# A nanobody interface on a SnoaL-like protein

The target was a SnoaL-like protein from Paludibacterium. Its site comprised two helical segments, the loop between them and a neighbouring strand.

Target sequence: MNHANLVTEALQTVLSGATEPGLVERYFAPSYTQLVDGKQLDYTSFVRHLATLHQRVESLDLRIDQLIAQDDKVVSVHYVTVKKSDATQTFYKVIAVFTIQAGRIVRCEELTRLEQGDNVDRDLGSC

Starting nanobody: QVQLQESGGGLVEAGGSLRLSCLGSGLISSFIYVGWFRQAPGKEREFVASILSSDGYENYADSVKGRFTISRDNAKNTVYLQMSSLKPEDTAVYYCAGLSRSGKYVWGQGTQVTVSS

This is the structural model for those sequences.
């Protein structure tokens, strides 16, 4: 699988709520680290974040606008629309750099900007 | 939208084997993955096994590893769950599900598996 397709499929899987055992592990290495707006998560914290995210929201909609792949890097520009159970929506723009080794994502560094919605939900738009 | 239909459920004695089939009304390769889930009476639905469309990566719940095998036959547009060494605890309604590229699950109607002691 080429690196752009790997990142596309990884985003679709984790943001859609598909967190079955082994699926996160298929796309993300155990050594995975994530840097979001200067805050770092390790693999365990990332998995916990995904579980918490999917408990807090009714649905997530992902739209990938751009993907640029070169060597071991993929840069994405994508949008996440979050619907909460009270029918409120928040809209995030994400620019992320993924590093890939041996067919798995080992690092993501991203900036996430709330475009519309309450700032207390800032972390809902993160990968 | 591709629809999924399970078949192959039934009554089987403990230690026995059963093969479930999941047929798509359109290409099952259009899903990110196709998987099997099960729900016993009074319990939450739980993951059993899945197979990725992109590379055939197989994933199993710990409770079924070594006993169940998932496979896909693209020519028949079908995903299979081969169940062996069945236990009464495997009694459940088994559902086929596909994760679409839009991020939504498509569920089959379910097939009953009953394992008698």
């Amino acid at each position: 699988m080429n690196h752009a397709n790997l990142v596309t499929e990884a985003l679709q899987t984790v943001l859609s709520g598909a967190t079955e055992p082994g699926l996160v592990e298929r796309y993300f290495a155990p050594s995975y680290t994530q840097l979001v707006d200067g805050k770092q998560l390790d693999y365990t914290s990332f998995v916990r974040h995904l579980a918490t995210l999917h408990q807090r929201v009714e649905s997530l909609d992902l739209r990938i606008d751009q993907l640029i792949a070169q060597d071991d890097k993929v840069v994405s520009v994508h949008y996440v629309t979050v619907k909460k159970s009270d029918a409120t929506q928040t809209f995030y723009k994400v620019i992320a750099v993924f590093t890939i080794q041996a067919g798995r994502i080992v690092r993501c560094e991203e900036l996430t900007r709330l475009e519309q919605g309450d700032n207390v939900d800032r972390d809902l738009g993160s990968c | 939208q591709v629809q999924l239909q399970e078949s192959g459920g039934g009554l089987v004695e403990a230690g026995g084997s059963l093969r479930l089939s999941c047929l798509g009304s359109g290409l099952i390769s259009s899903f990110i993955y196709v998987g099997w889930f099960r729900q016993a009476p009074g319990k939450e639905r739980e993951f059993v096994a899945s197979i990725l469309s992109s590379d055939g990566y197989e994933n199993y719940a710990d409770s079924v590893k070594g006993r169940f095998t998932i496979s896909r036959d693209n020519a028949k547009n079908t995903v299979y769950l081969q169940m062996s060494s069945l236990k009464p605890e495997d009694t459940a309604v088994y559902y086929c599900a596909g994760l679409s590229r839009s991020g939504k699950y498509v569920w089959g109607q379910g097939t009953q598996v009953t394992v008698s002691s």

Residues are numbered sequentially along each chain, not by an antibody scheme. All structures and outcomes were computational predictions, untested by experiment.

Initially, the nanobody's Y33 and Y105 hydrogen-bonded to target loop residue E20, while its R101 and D55 formed salt bridges with target helix residues E9 and R26, respectively. Each round modified the best design so far, called the reference.

## Around the target's loop and helices

Round 1 combined S to D at position 50 with L to F at position 99, and the modelled interface deteriorated sharply. Binder S50 had grazed target L23, and L99 target T13, S16 and A18; the variant could not be placed reliably. An aspartate near target E20 might have been repelled, but its effect was not isolated.

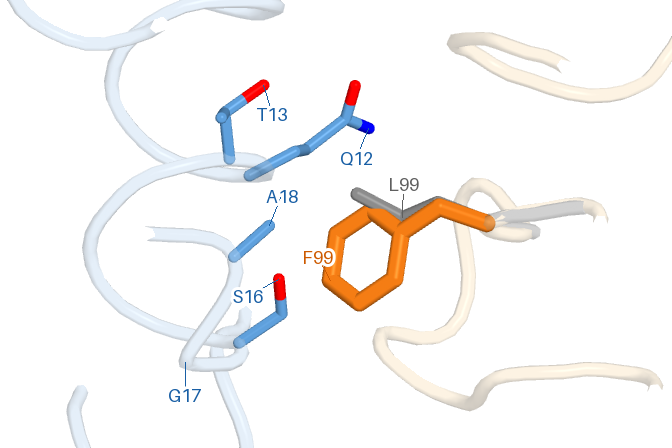
L to F at position 99, overlaid on the earlier pose, with the old side chain gray, the new orange, and target residues including T13, S16 and A18 blue. The close-ups each come from a single predicted structure, whose polar contacts are dashed; the description keeps to bonds found in a majority of the models.

In round 2, L to I at position 99 was predicted to destabilize the complex. The isoleucine packed against target S16, and the binder's CDR3 loop gained backbone hydrogen bonds to target S16 and L62 and packing against D61. However, binder I32 and S54 lost their contacts with target E9, which may have outweighed these gains.

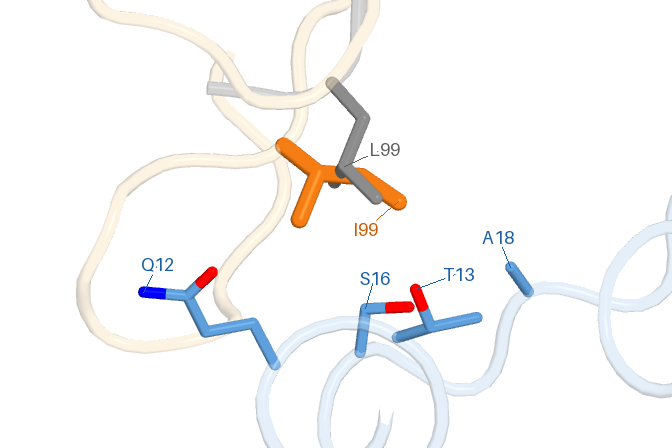
L to I at position 99, beside target Q12, T13, S16 and A18.

Round 3 paired Y to F at position 33 with N to Q at position 59, giving a large predicted destabilization. Binder Y33 had hydrogen-bonded to target E20, and N59 to the backbone of target P21. No dependable binding geometry remained. Phenylalanine lacks the donating hydroxyl and glutamine extends the amide, so either could have contributed.

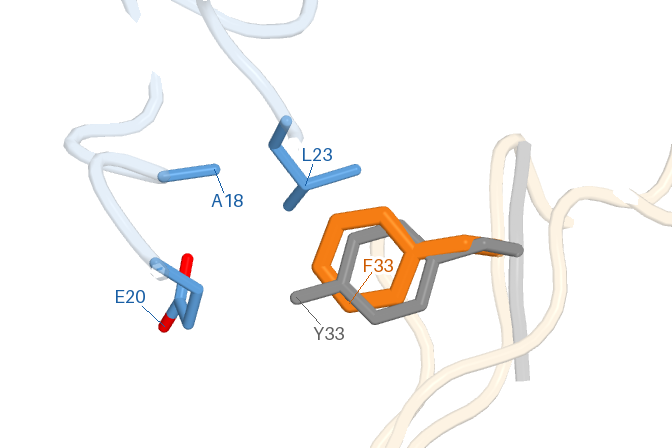
Y to F at position 33, with target A18, E20 and L23.

Round 4 introduced L to F at position 52, L to Y at position 99 and R to K at position 101. The modelled interface deteriorated greatly. Binder L52 had rested against target R26, and R101 had paired with target E9, but the new contacts were uncertain. Crowding by the added rings was one possible cause.

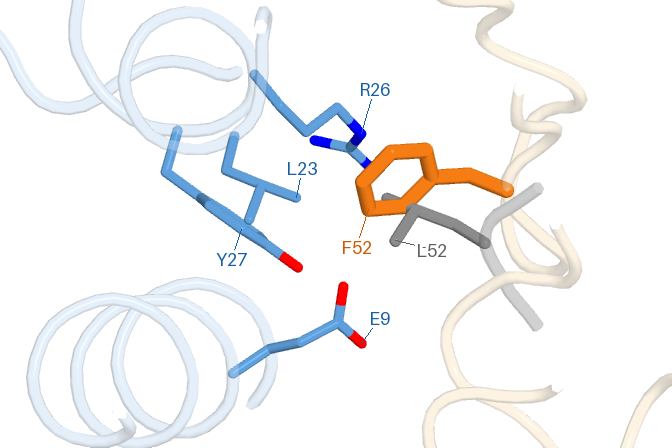
L to F at position 52, among target E9, L23, R26 and Y27.

L to M at position 52, tried alone in round 5, was predicted to destabilize the complex severely. The nanobody had no trustworthy placement, suggesting that compact, branched leucine fitted beside target R26 better than a longer, flexible chain.

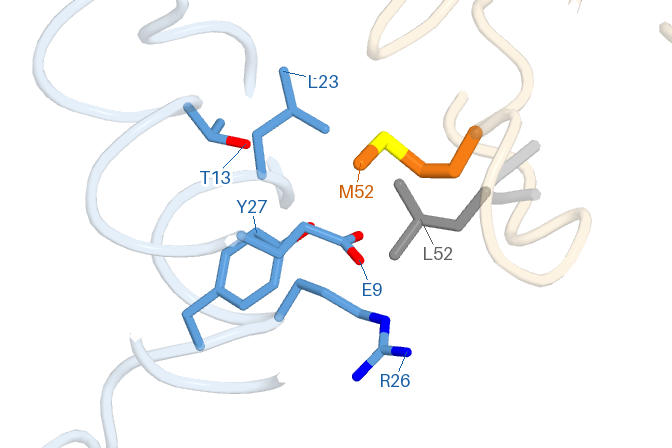
L to M at position 52, near target L23, R26 and Y27.

With R to K at position 101 and Y to T at position 105 in round 6, the modelled interface improved. Binder K101 only brushed target Q12, giving up the salt bridge to E9, and T105 lacked the tyrosine's hydrogen bond to target E20. Binder Y33 gained packing against target A18, but the contacts did not readily explain the result. This variant replaced the starting design as the reference.

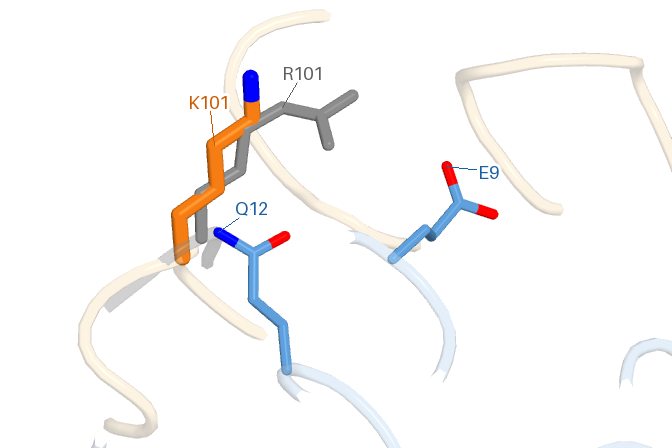
R to K at position 101, with target E9 and Q12.

## CDR1 and CDR3 at the first helix

Round 7 brought together I to L at position 32, D to S at position 55 and K to S at position 101, and strong destabilization was predicted. Binder I32 had packed against target E9 and Q12, and D55 had paired with target R26. The variant's orientation was unresolved. Serine cannot form that salt bridge, although the other replacements may also have mattered.

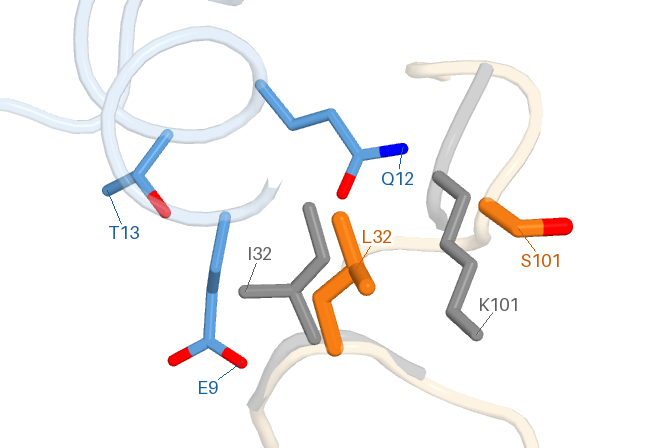
I to L at position 32 and K to S at position 101, overlaid on the earlier pose beside target E9, Q12 and T13.

In round 8, I to N at position 32 made the modelled interface deteriorate. The asparagine hydrogen-bonded to target Q12 and packed against it, but no longer packed against E9. The new bond apparently did not repay that loss.

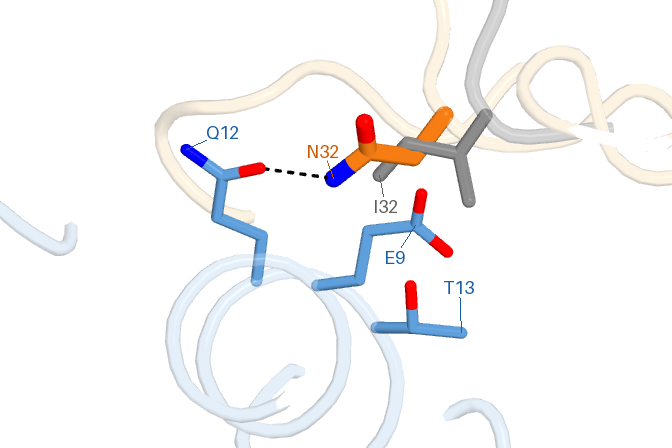
I to N at position 32, facing target E9, Q12 and T13.

Round 9 combined I to N at position 32, L to I at position 99 and T to Y at position 105, which together were predicted to stabilize the complex. Binder N32 now hydrogen-bonded to target E9 and Y27, I99 packed against target Q12 as well as S16, and the restored Y105 lay against target S16 and A18. Binder S50 and N59 also gained hydrogen bonds to target E20.

All three replacements were carried forward. Since N32 and I99 had each been unfavorable alone, their value probably depended on their surroundings, and no single replacement could be credited.

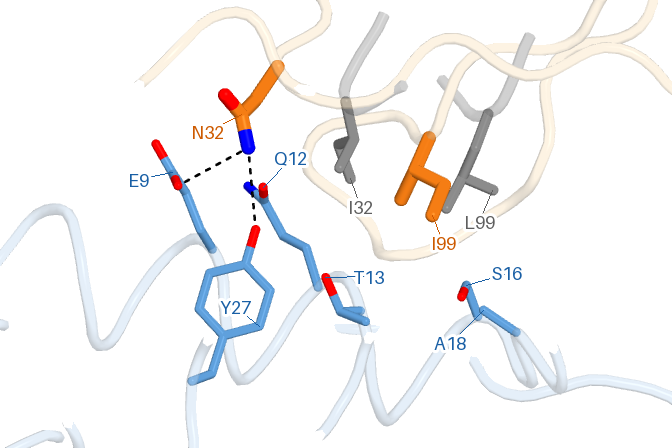
I to N at position 32 and L to I at position 99, with target E9, Q12, S16 and Y27.

## CDR2 and CDR3 from the loop to the strand

After S to Y at position 50 in round 10, the modelled interface improved. The serine had hydrogen-bonded to target E20; the tyrosine instead packed against E20 and L23 and hydrogen-bonded to the backbone of P21 and L23. Binder Y105 regained its bond to target E20, while binder N59 lost its own. The ring plausibly filled space beside the loop while bringing a hydroxyl to its backbone. This variant became the reference.

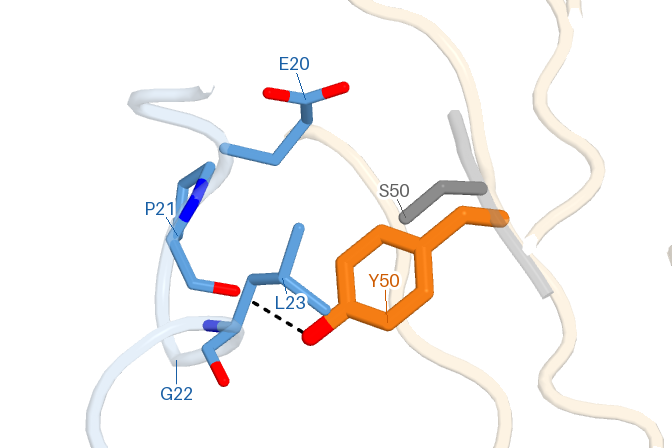
S to Y at position 50, against target E20, P21, G22 and L23.

Round 11, S to T at position 54 with K to G at position 104, was predicted to destabilize the complex. Binder T54 packed against target M1, which serine had only skimmed. Glycine, however, removed the packing and salt bridge between binder K104 and target D61, the likelier cost of the pair.

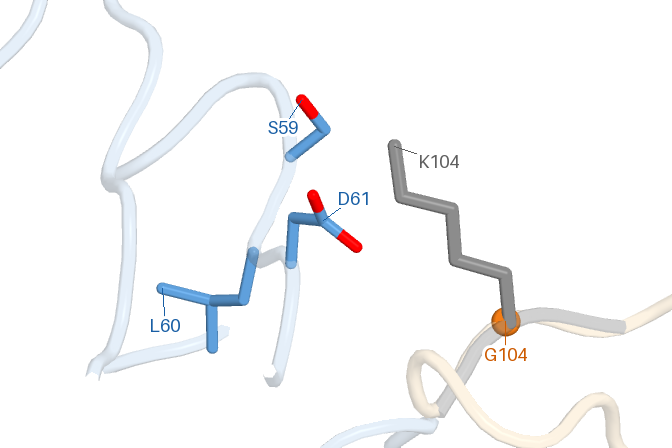
K to G at position 104, beside target S59, L60 and D61.

Round 12 introduced L to Y at position 52, Y to E at position 57 and K to R at position 101, and the modelled interface deteriorated markedly. Target R26 gained packing from binder Y52 and a salt bridge from E57, while binder R101 kept the backbone hydrogen bond with target Q12. Yet binder N32 traded its bonds to target E9 and Y27 for Q12, and binder Y33 lost its bond to target E20. Gains around R26 seemingly could not offset these disruptions.

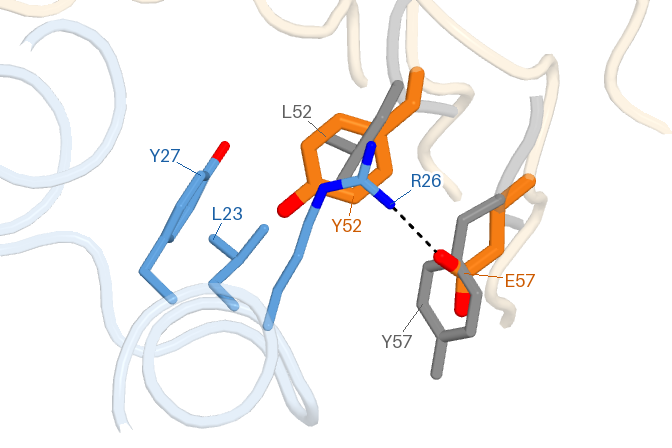
L to Y at position 52 and Y to E at position 57, with target L23, R26 and Y27.

A large destabilization was predicted for L to P at position 52 in round 13. The leucine had packed against target L23, whereas the variant found no reliable arrangement. Proline may have both removed that packing and distorted the CDR2 backbone.

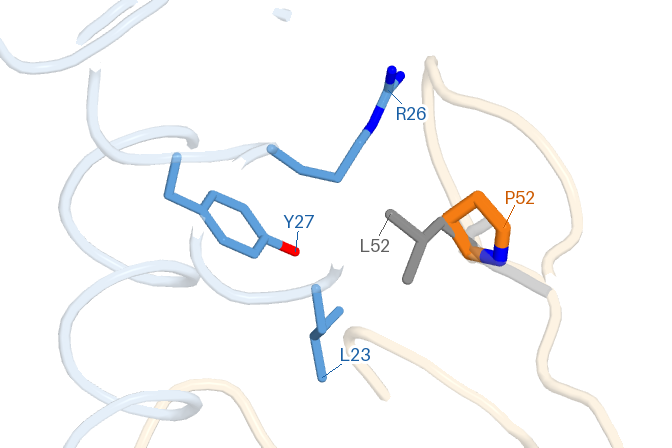
L to P at position 52, overlaid on the earlier pose near target L23, R26 and Y27.

Round 14 joined N to K at position 32, Y to I at position 33 and L to F at position 52. The modelled interface deteriorated severely, leaving the new contacts undetermined. The binder had given up side chains that hydrogen-bonded to target E9, Y27 and E20 and packed against L23; any of these losses could have contributed.

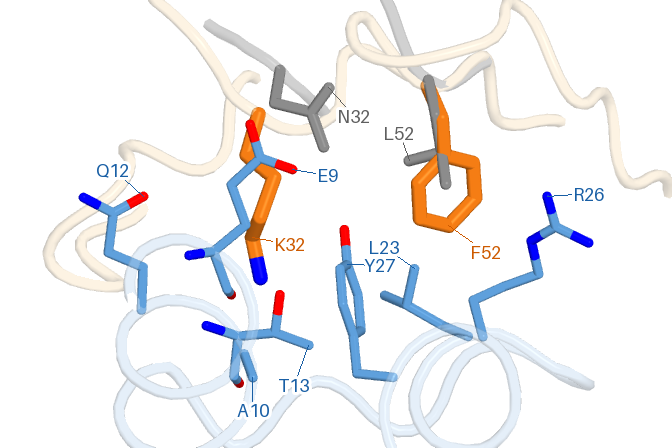
N to K at position 32 and L to F at position 52, overlaid on the earlier pose with target E9, Q12, L23 and Y27.

Round 15 combined Y to L at position 50, S to H at position 54 and G to N at position 103, and was predicted to destabilize the complex greatly. Binder L50 still packed against target E20 and L23 but lacked the hydroxyl for backbone bonding. Binder H54 packed against target M1 and E9, while N103 exchanged glycine's backbone bond with target S16 for packing and a bond to the target's L60 backbone. Binder N32 again switched to target Q12, and binder L52 left target L23. The new packing appeared insufficient to replace the lost interactions.

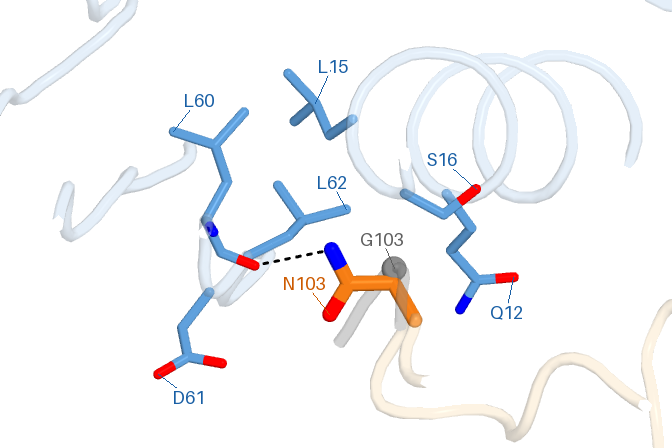
G to N at position 103, among target Q12, S16, L60 and L62.

## The interface as a whole

The best design was the round 10 reference, whose modelled interface was confident and greatly improved over the start. It carried I to N at position 32, S to Y at position 50, L to I at position 99 and R to K at position 101.

Final nanobody: QVQLQESGGGLVEAGGSLRLSCLGSGLISSFNYVGWFRQAPGKEREFVAYILSSDGYENYADSVKGRFTISRDNAKNTVYLQMSSLKPEDTAVYYCAGISKSGKYVWGQGTQVTVSS

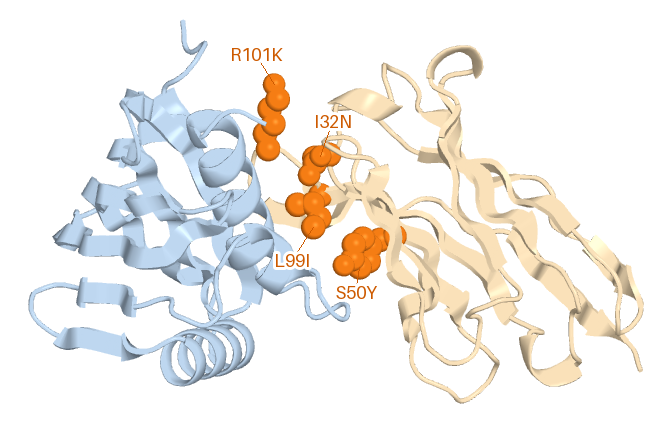
The final complex, with the target pale blue, the binder pale orange and side chains differing from the start as orange spheres.

The predictions favored surrounding target E20 with aromatic residues: tyrosines at binder positions 33, 50 and 105 for packing and hydrogen bonding, supported by framework F37 and F47. Of these, only Y50 had its benefit isolated. At the helices, they favored a combination of a small amide at position 32, reaching target E9 and Y27, and isoleucine at 99, against target Q12 and S16. The preferred design also kept leucine at 52 against target L23, aspartate at 55 opposite target R26, glycine at 103 for backbone pairing and lysine at 104 opposite target D61.

The predictions argued against replacing binder L52, since every variant that did so fared far worse, and, less directly, against aromatic residues at position 99 or new contacts gained at the expense of hydrogen bonds to the target's loop.